Changes to an antibody Fv against a DUF4911 domain-containing protein

The target was a DUF4911 domain-containing protein from Veillonella intestinalis.

Target sequence: MDESYVYFKISPTHTNYVNRILEGYEYLGVMTTLQRAEGLCMVRSTFDTAPLVRQVLGSLDIELTFLEVDQIHDF

Starting Fv, numbered sequentially along each chain: VH: QVQLQESGPGLVKPSETLSLTCTVSGYSITKFGRWNWIRQPFGKGLEWMGYINSEGDTIFNPSLKNRVTISRDTSKNQFSLKLSSVTAADTAVYYCARSTNLNQFYYWGQGTTVTVSS VL: DIQMTQSPSSLSASVGDRVTITCRASQDISYELNWYQQKPGKAPKLLIYYASNLESGVPSRFSGSGSGTDYTFTISSLQPEDIATYFCQQGYSYPLTFGGGTKLEIK

Modelled complex:
């Protein structure tokens, strides 16, 4: 069993949109909002699915910034 | 469709500030996208300098030691580079480029040569 | 900073040859590796993004593969118009960094 976390920041106004996009892919996992006002989000993924999660999220036509795990403490 | 064009002086004296502007046509810089500066010293590879995104946030290459400022003028649909305290090592072709959230540079300007010389 | 080690630095091949260029990242970059073609006097042109996806309008003789730290760019059958310098670039971590380039010549 492996776990691979994808952390990212978006405008809070896009949280529902991003969640619906991820839900459209049965195998990518569920988005968790870590800090709602800051738009800090996470997807719990696996080693095999995390790259696809990043590709799907990074291809959206909204501002979205991927974060490293050590950047989470800056929020 | 979307076009990027660099402009600015081709010659800058040592210790002065290099200033370039990228004019974007066919797309608003306040819409989705990252607006980058990338340079290529002669006989060397490409160096990413930083970007400003559609919300006005910036990220800079720390190797440039805080000499870089990137700003925008949304009324003119332009973004600009300032590089302070230049030396001969800053002589390069400077490109502006648009990138995705995954930092894929899919639109580039034609490049402008800047020479730093006394 | 993620160092991108690209090899070879130069390569000479004949029309019709299979050409392979490699990039090694100093750490895992999770497929966030792009390939560019730069012809003399021109800006780079994106050919392949996210390790293996062809950009629109790029001929199918170009391909990319790899994972983790090791990525490969291939031209399956070299054409005369493929004379250029090729660069890899990681988009995973800041600062964004490029490989040193591979100058491809046709003999």
């Amino acid at each position: 069993m492996d776990e691979s976390y994808v952390y990212f920041k978006i405008s809070p106004t896009h949280t529902n949109y991003v969640n619906r996009i991820l839900e459209g892919y049965e195998y990518l996992g569920v988005m968790t909002t870590l800090q709602r006002a800051e738009g800090l989000c996470m997807v719990r993924s696996t080693f095999d699915t995390a790259p696809l999660v990043r590709q799907v999220l990074g291809s959206l036509d909204i501002e979205l910034t991927f974060l490293e795990v050590d950047q989470i403490h800056d929020f | 469709q979307v076009q990027l064009q660099e402009s600015g002086p081709g010659l800058v004296k040592p210790s002065e500030t290099l200033s370039l502007t990228c004019t974007v046509s066919g797309y608003s810089i306040t819409k989705f996208g990252r607006w980058n500066w990338i340079r290529q010293p002669f006989g060397k590879g490409l160096e990413w300098m930083g970007y400003i995104n559609s919300e006005g946030d910036t990220i800079f290459n720390p190797s440039l030691k805080n000499r870089v400022t990137i700003s925008r003028d949304t009324s003119k649909n332009q973004f600009s580079l300032k590089l302070s305290s230049v030396t001969a090592a800053d002589t390069a072709v400077y490109y502006c480029a648009r990138s995705t959230n995954l930092n894929q540079f899919y639109y580039w300007g034609q490049g402008t040569t800047v020479t730093v010389s006394s | 900073d993620i160092q991108m080690t690209q090899s070879p630095s130069s390569l000479s091949a004949s029309v019709g040859d299979r050409v392979t260029i490699t990039c090694r990242a100093s750490q895992d970059i999770s497929y966030e590796l792009n390939w560019y073609q730069q012809k003399p006097g021109k800006a780079p042109k994106l050919l392949i993004y996210y390790a293996s996806n062809l950009e629109s309008g790029v001929p199918s003789r170009f391909s990319g593969s790899g994972s983790g730290t090791d990525y490969t760019f291939t031209i399956s059958s070299l054409q005369p118009e493929d004379i250029a310098t090729y660069f890899c670039q990681q988009g995973y971590s800041y600062p964004l960094t490029f490989g040193g380039g591979t100058k491809l010549e046709i003999k």

All structures were modelled, and every binding outcome is a prediction drawn from them, not a measurement.

Light-chain Glu32Phe lowered predicted affinity. The CDR-L1 glutamate had formed a salt bridge with target Arg54, and the design could not be placed reliably. Losing that charge pair apparently went uncompensated in this background.

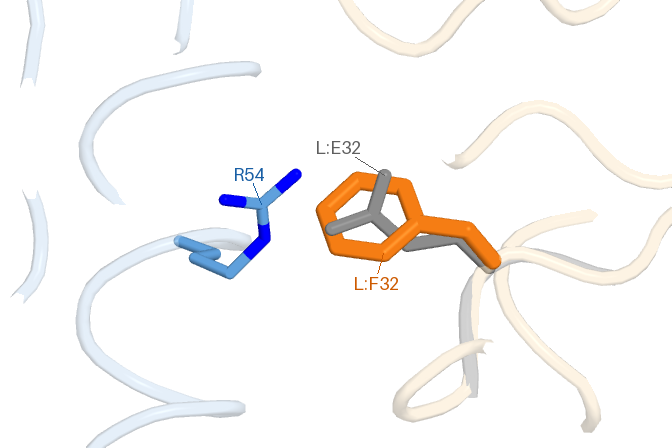
Light-chain Glu32Phe overlaid on the parent's pose near target Arg54, with the old side chain gray, the new one orange and the target blue. Throughout, dashed lines are the polar contacts of just the one model drawn; only those that persist from model to model count as bonds in the text.

Heavy-chain Leu102Thr also gave lower predicted affinity. The CDR-H3 leucine had rested against target Gly58 and Phe66. The smaller, more polar threonine may have covered this surface less well, although its position was uncertain.

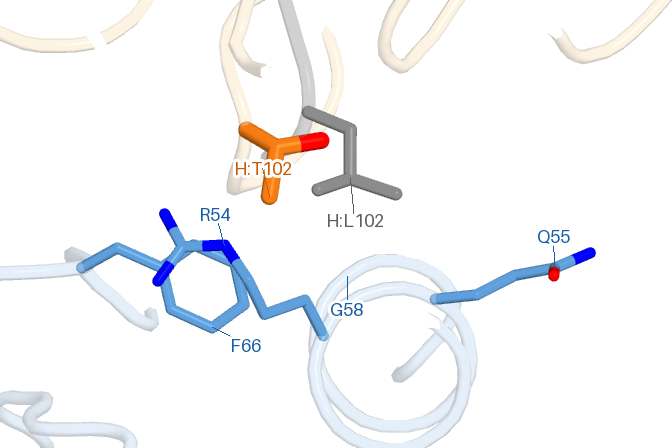
Heavy-chain Leu102Thr with target Arg54, Gln55, Gly58 and Phe66.

Predicted affinity fell with heavy-chain Phe32Trp + Asn53Asp and light-chain Asp28Asn + Tyr50Leu. In the parent, heavy-chain Phe32 lay against target Asp61 and Ile62, and heavy-chain Asn53 against target Glu63. Light-chain Asp28 grazed target Phe47, while light-chain Tyr50 hydrogen-bonded to the target's Pro51 backbone and contacted its Gln55. No dependable model emerged, and no single change could be blamed.

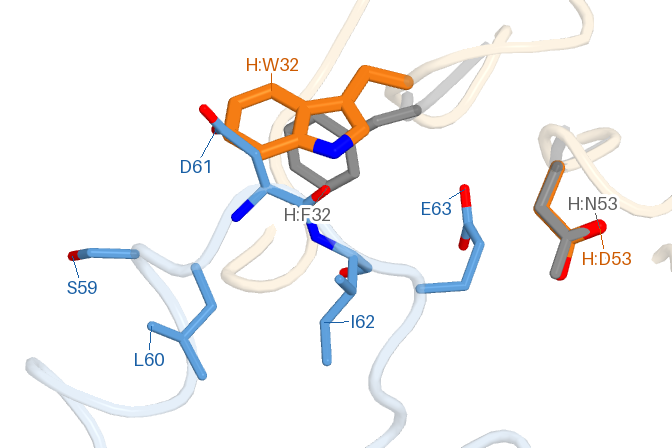
Heavy-chain Phe32Trp + Asn53Asp overlaid on the parent's pose near target Asp61, Ile62 and Glu63.

Heavy-chain Phe32Tyr alone lowered predicted affinity. It added a hydroxyl to the CDR-H1 ring that had met target Asp61 and Ile62. A polar group may be costly there, but the binding geometry was too uncertain to confirm this.

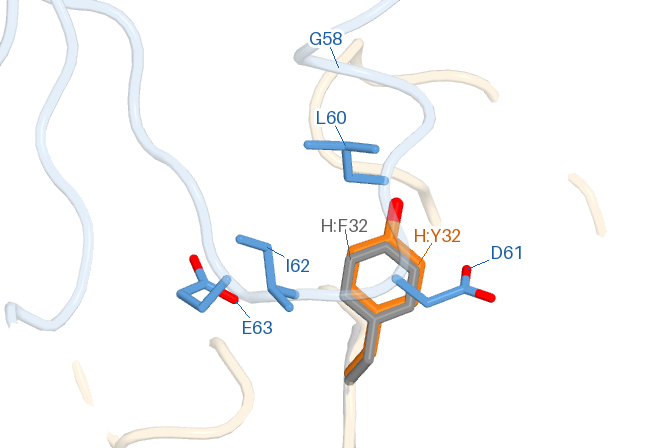
Heavy-chain Phe32Tyr with target Asp61, Ile62 and Glu63.

Light-chain Ser93Arg raised predicted affinity, and this design replaced the starting Fv as the parent. The CDR-L3 serine had scarcely reached target Glu68, whereas arginine lay against it. A long, positively charged side chain probably suited this acidic patch.

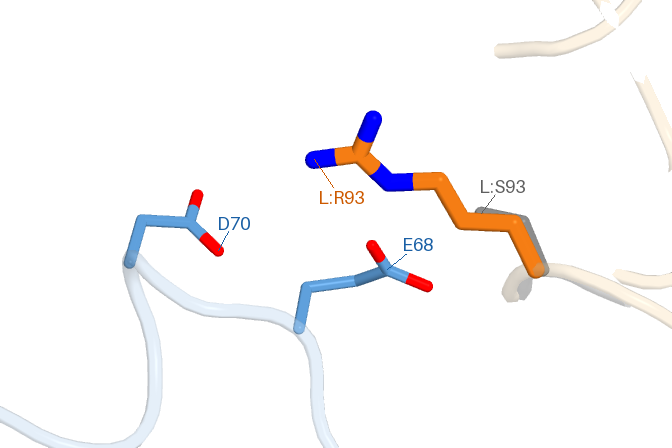
Light-chain Ser93Arg with target Glu68 and Asp70.

With light-chain Ser30Phe, predicted affinity was lower than the parent's. Serine had brushed target Pro51, and phenylalanine found no lasting partner. The ring may have added exposed hydrophobic surface for no return in this setting.

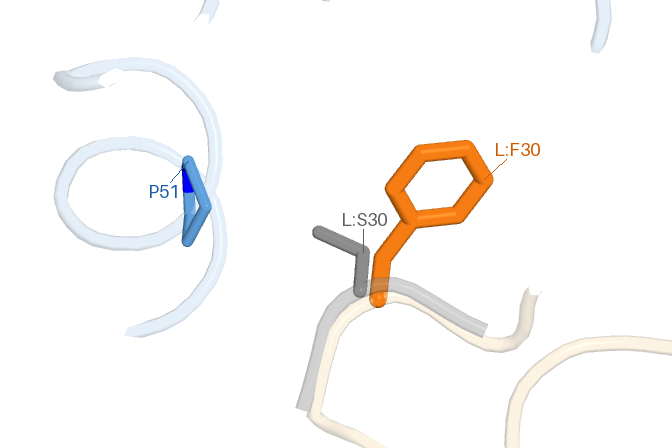
Light-chain Ser30Phe with target Pro51.

Heavy-chain Asn53Asp on its own made predicted affinity far lower. The neutral CDR-H2 amide had sat against target Glu63, so a carboxylate there would plausibly be repelled. The design had no reliable placement.

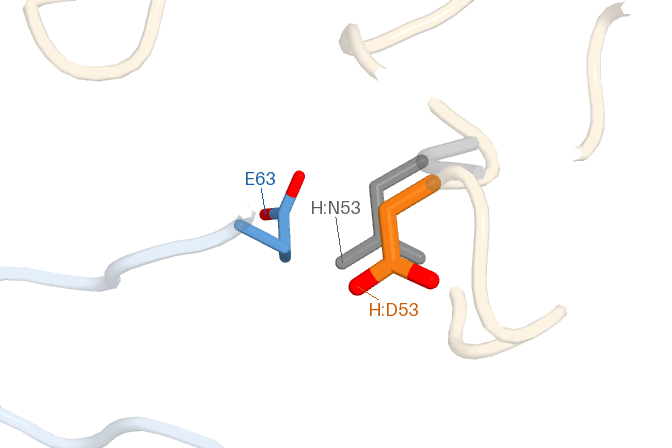
Heavy-chain Asn53Asp with target Glu63.

Heavy-chain Ser54Lys + Glu55Gln with light-chain Tyr31Ser + Tyr92Leu also sharply lowered predicted affinity. The heavy-chain serine had hydrogen-bonded to target Glu63, which the neighbouring glutamate also touched. Light-chain Tyr31 and Tyr92 had contacted target Pro51 and Arg54, respectively. The new complex was poorly defined, and the effects could not be separated.

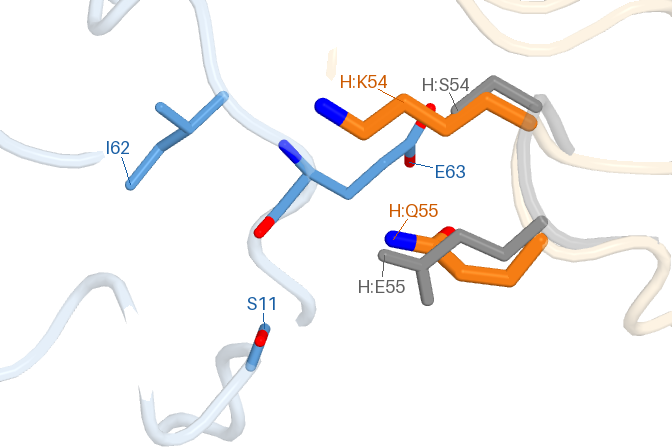
Heavy-chain Ser54Lys + Glu55Gln overlaid on the parent's pose near target Ser11, Ile62 and Glu63.

Heavy-chain Thr100Asn + Gln104Tyr with light-chain Ser30Phe + Glu32Phe gave higher predicted affinity, and all four changes were carried forward. Light-chain Phe32 traded the salt bridge for packing against target Arg54 and Phe66, and light-chain Phe30 reached target Glu3. Heavy-chain Asn100 grazed target Gly58, while position 104 made no consistent contact before or after.

Elsewhere, hydrogen bonds formed from heavy-chain Asn101 to the target's Leu64 backbone and from light-chain Tyr92 to target Glu68, and light-chain Tyr50 settled against target Pro51. Heavy-chain Gly33 and Ser54 lost their hydrogen bonds to target Glu63, and heavy-chain Leu102 left target Phe66. Each phenylalanine had been unfavorable alone, so the gain may have depended on this wider rearrangement.

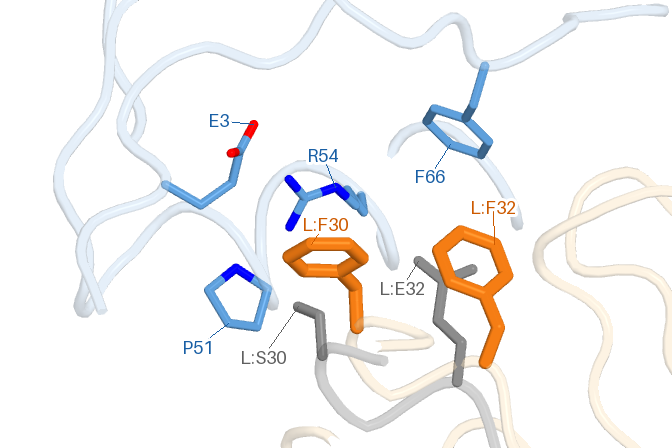
Light-chain Ser30Phe + Glu32Phe with target Glu3, Pro51, Arg54 and Phe66.

Light-chain Tyr92His left predicted affinity about the same and was not kept. Histidine, like tyrosine, lay against target Glu68 and hydrogen-bonded to it, suggesting that either polar ring could serve.

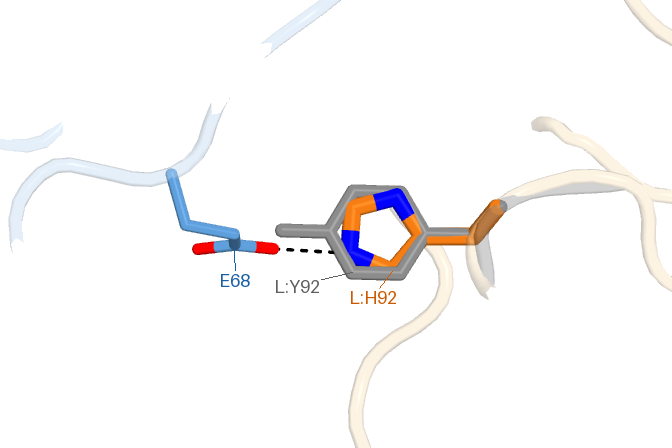
Light-chain Tyr92His with target Glu68.

Predicted affinity rose with light-chain Tyr31Asn, which was retained. Tyrosine had rested on target Pro51, whereas asparagine only skimmed it. This reduced contact did not explain the gain.

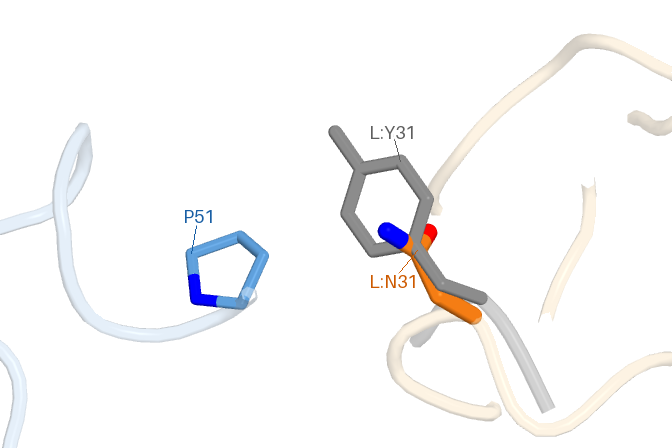
Light-chain Tyr31Asn with target Pro51.

Heavy-chain Leu102Ile resulted in lower predicted affinity. Both side chains contacted target Gly58, so the contacts showed no cause. Isoleucine and the earlier threonine both branch close to the backbone, a shape this loop may accommodate poorly.

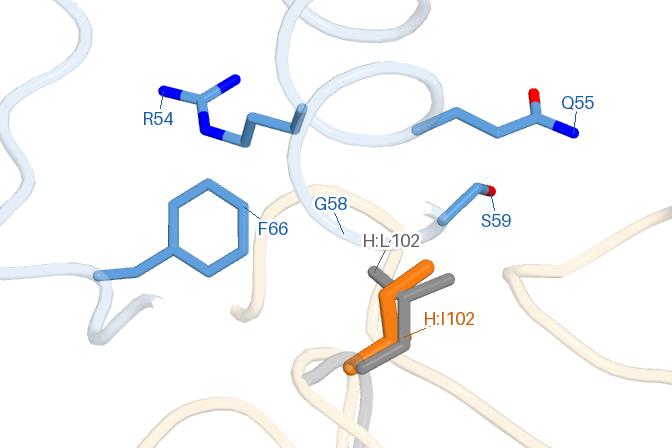
Heavy-chain Leu102Ile with target Arg54, Gln55, Gly58, Ser59 and Phe66.

The heavy-chain Tyr106Asp design had higher predicted affinity and became the parent. Neither residue at this CDR-H3 position engaged the target consistently. Any benefit from replacing the ring with a small acid was presumably indirect.

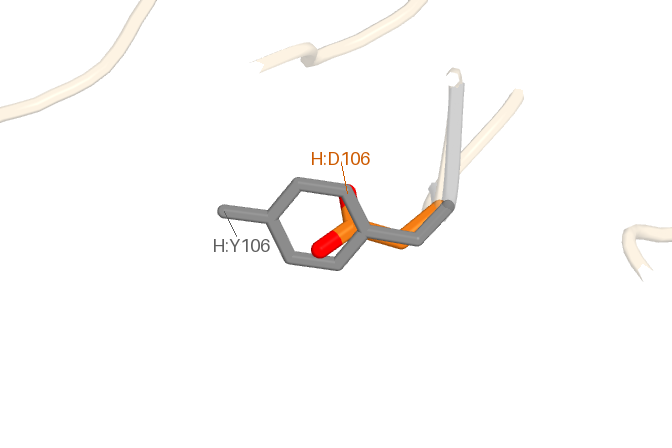
Heavy-chain Tyr106Asp, with no target residue near enough to draw.

Predicted affinity was far lower after heavy-chain Arg34Leu. In the parent, this CDR-H1 arginine formed a salt bridge with target Glu63 and a hydrogen bond to the target's Leu64 backbone. A leucine side chain can supply neither, which probably explains why no well-defined complex emerged.

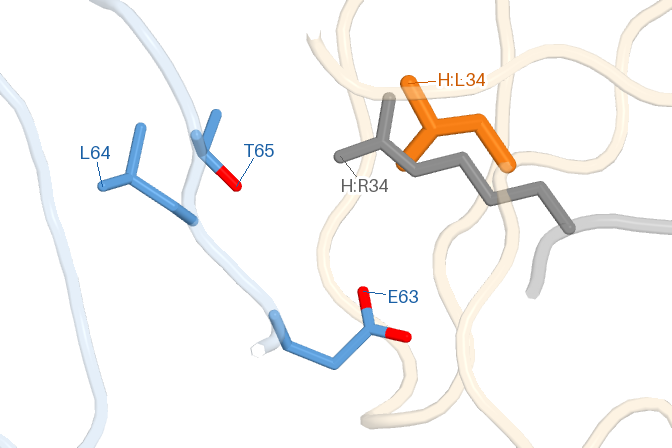
Heavy-chain Arg34Leu with target Glu63, Leu64 and Thr65.

Heavy-chain Phe32His lowered predicted affinity. Phenylalanine had spanned target Asp61, Ile62 and Glu63, while histidine contacted only Asp61 and hydrogen-bonded to it. The new bond apparently did not repay the lost packing.

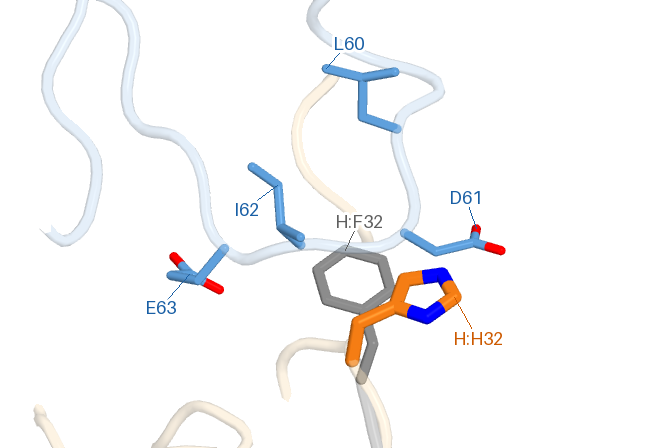
Heavy-chain Phe32His with target Leu60, Asp61, Ile62 and Glu63.

Heavy-chain Phe32Gly likewise gave lower predicted affinity. Without a side chain, the position lost its hold on target Asp61, Ile62 and Glu63, again suggesting that the nonpolar ring mattered.

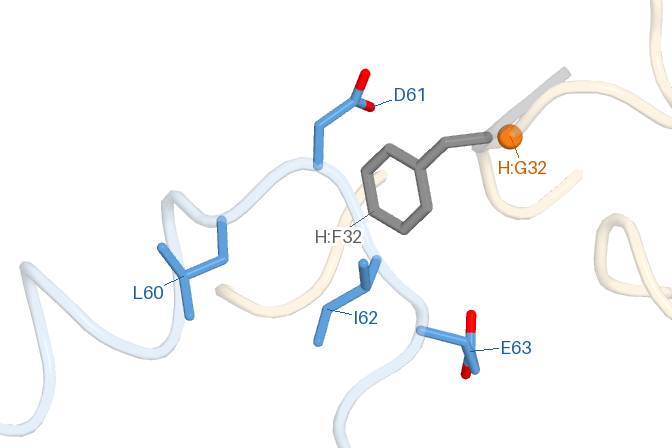
Heavy-chain Phe32Gly with target Leu60, Asp61, Ile62 and Glu63.

Heavy-chain Phe32Tyr + Tyr104Asn with light-chain Phe30Ser + Arg93Ser produced much lower predicted affinity. Heavy-chain Tyr32 kept contact with target Asp61 and Ile62 but not Glu63, and heavy-chain position 104 still had no stable partner. Light-chain Ser30 only brushed target Arg54, against which phenylalanine had by then come to rest. Light-chain Ser93 lost the arginine's packing against target Glu68 and its salt bridges to target Glu68 and Asp70. Earlier single changes suggested that Phe32Tyr and Arg93Ser both contributed, but their shares here were unknown.

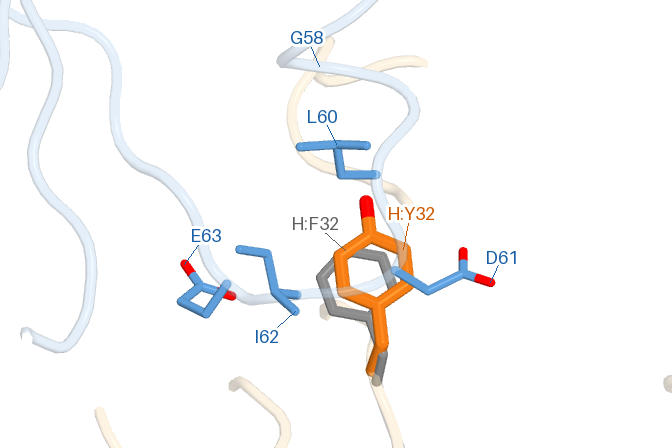
Heavy-chain Phe32Tyr with target Gly58, Leu60, Asp61, Ile62 and Glu63.

Light-chain Tyr50Thr lowered predicted affinity. The CDR-L2 tyrosine had covered target Pro51 and Gln55 and hydrogen-bonded to the Pro51 backbone. Threonine, probably too short for this role, just reached Gln55, and light-chain Asn53 also lost its hydrogen bond to that residue.

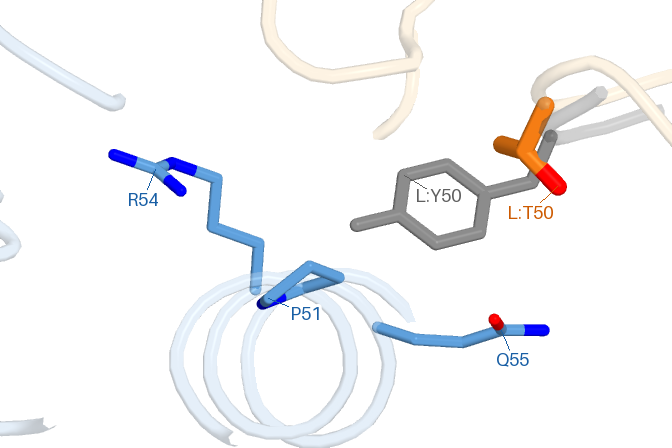
Light-chain Tyr50Thr with target Pro51, Arg54 and Gln55.

The best design carried heavy-chain Thr100Asn + Gln104Tyr + Tyr106Asp and light-chain Ser30Phe + Tyr31Asn + Glu32Phe + Ser93Arg. Its predicted affinity was far higher than that of the starting Fv, and its interface was modelled with confidence.

Final sequence: VH: QVQLQESGPGLVKPSETLSLTCTVSGYSITKFGRWNWIRQPFGKGLEWMGYINSEGDTIFNPSLKNRVTISRDTSKNQFSLKLSSVTAADTAVYYCARSNNLNYFDYWGQGTTVTVSS VL: DIQMTQSPSSLSASVGDRVTITCRASQDIFNFLNWYQQKPGKAPKLLIYYASNLESGVPSRFSGSGSGTDYTFTISSLQPEDIATYFCQQGYRYPLTFGGGTKLEIK

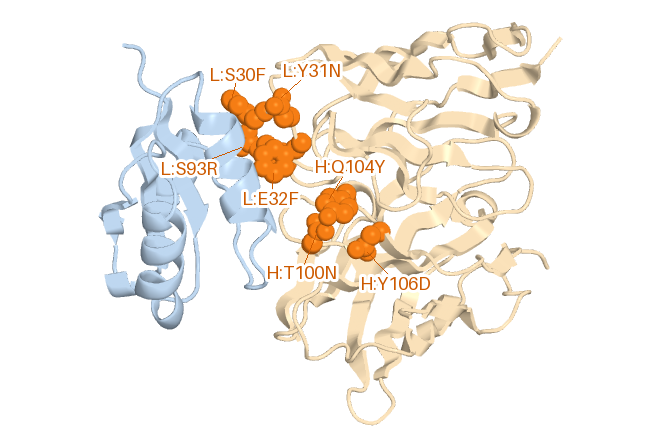
The final complex, with the target pale blue, the Fv pale orange and side chains that differ from the start as orange spheres.

The predictions favored a heavy chain that gripped the target loop from Leu60 to Leu64. This grip used a nonpolar ring at heavy-chain position 32, with arginine at 34 and a neutral amide at 53 facing target Glu63. Heavy-chain Asn101, never varied, hydrogen-bonded to the loop's backbone, and leucine was preferred at 102 beside target Gly58.

On the light chain, they favored arginine at 93 for target Glu68 and Asp70, tyrosine or histidine at 92, and tyrosine at 50 for target Pro51 and Gln55. Phenylalanines at light-chain 30 and 32, against target Arg54, were favored only within a combined change. Light-chain Asn31 and heavy-chain Asp106 helped for reasons the contacts did not reveal. The predictions argued against an acid at heavy-chain 53, loss of either arginine, a polar ring or glycine at heavy-chain 32, beta-branching at heavy-chain 102, and a short side chain at light-chain 50.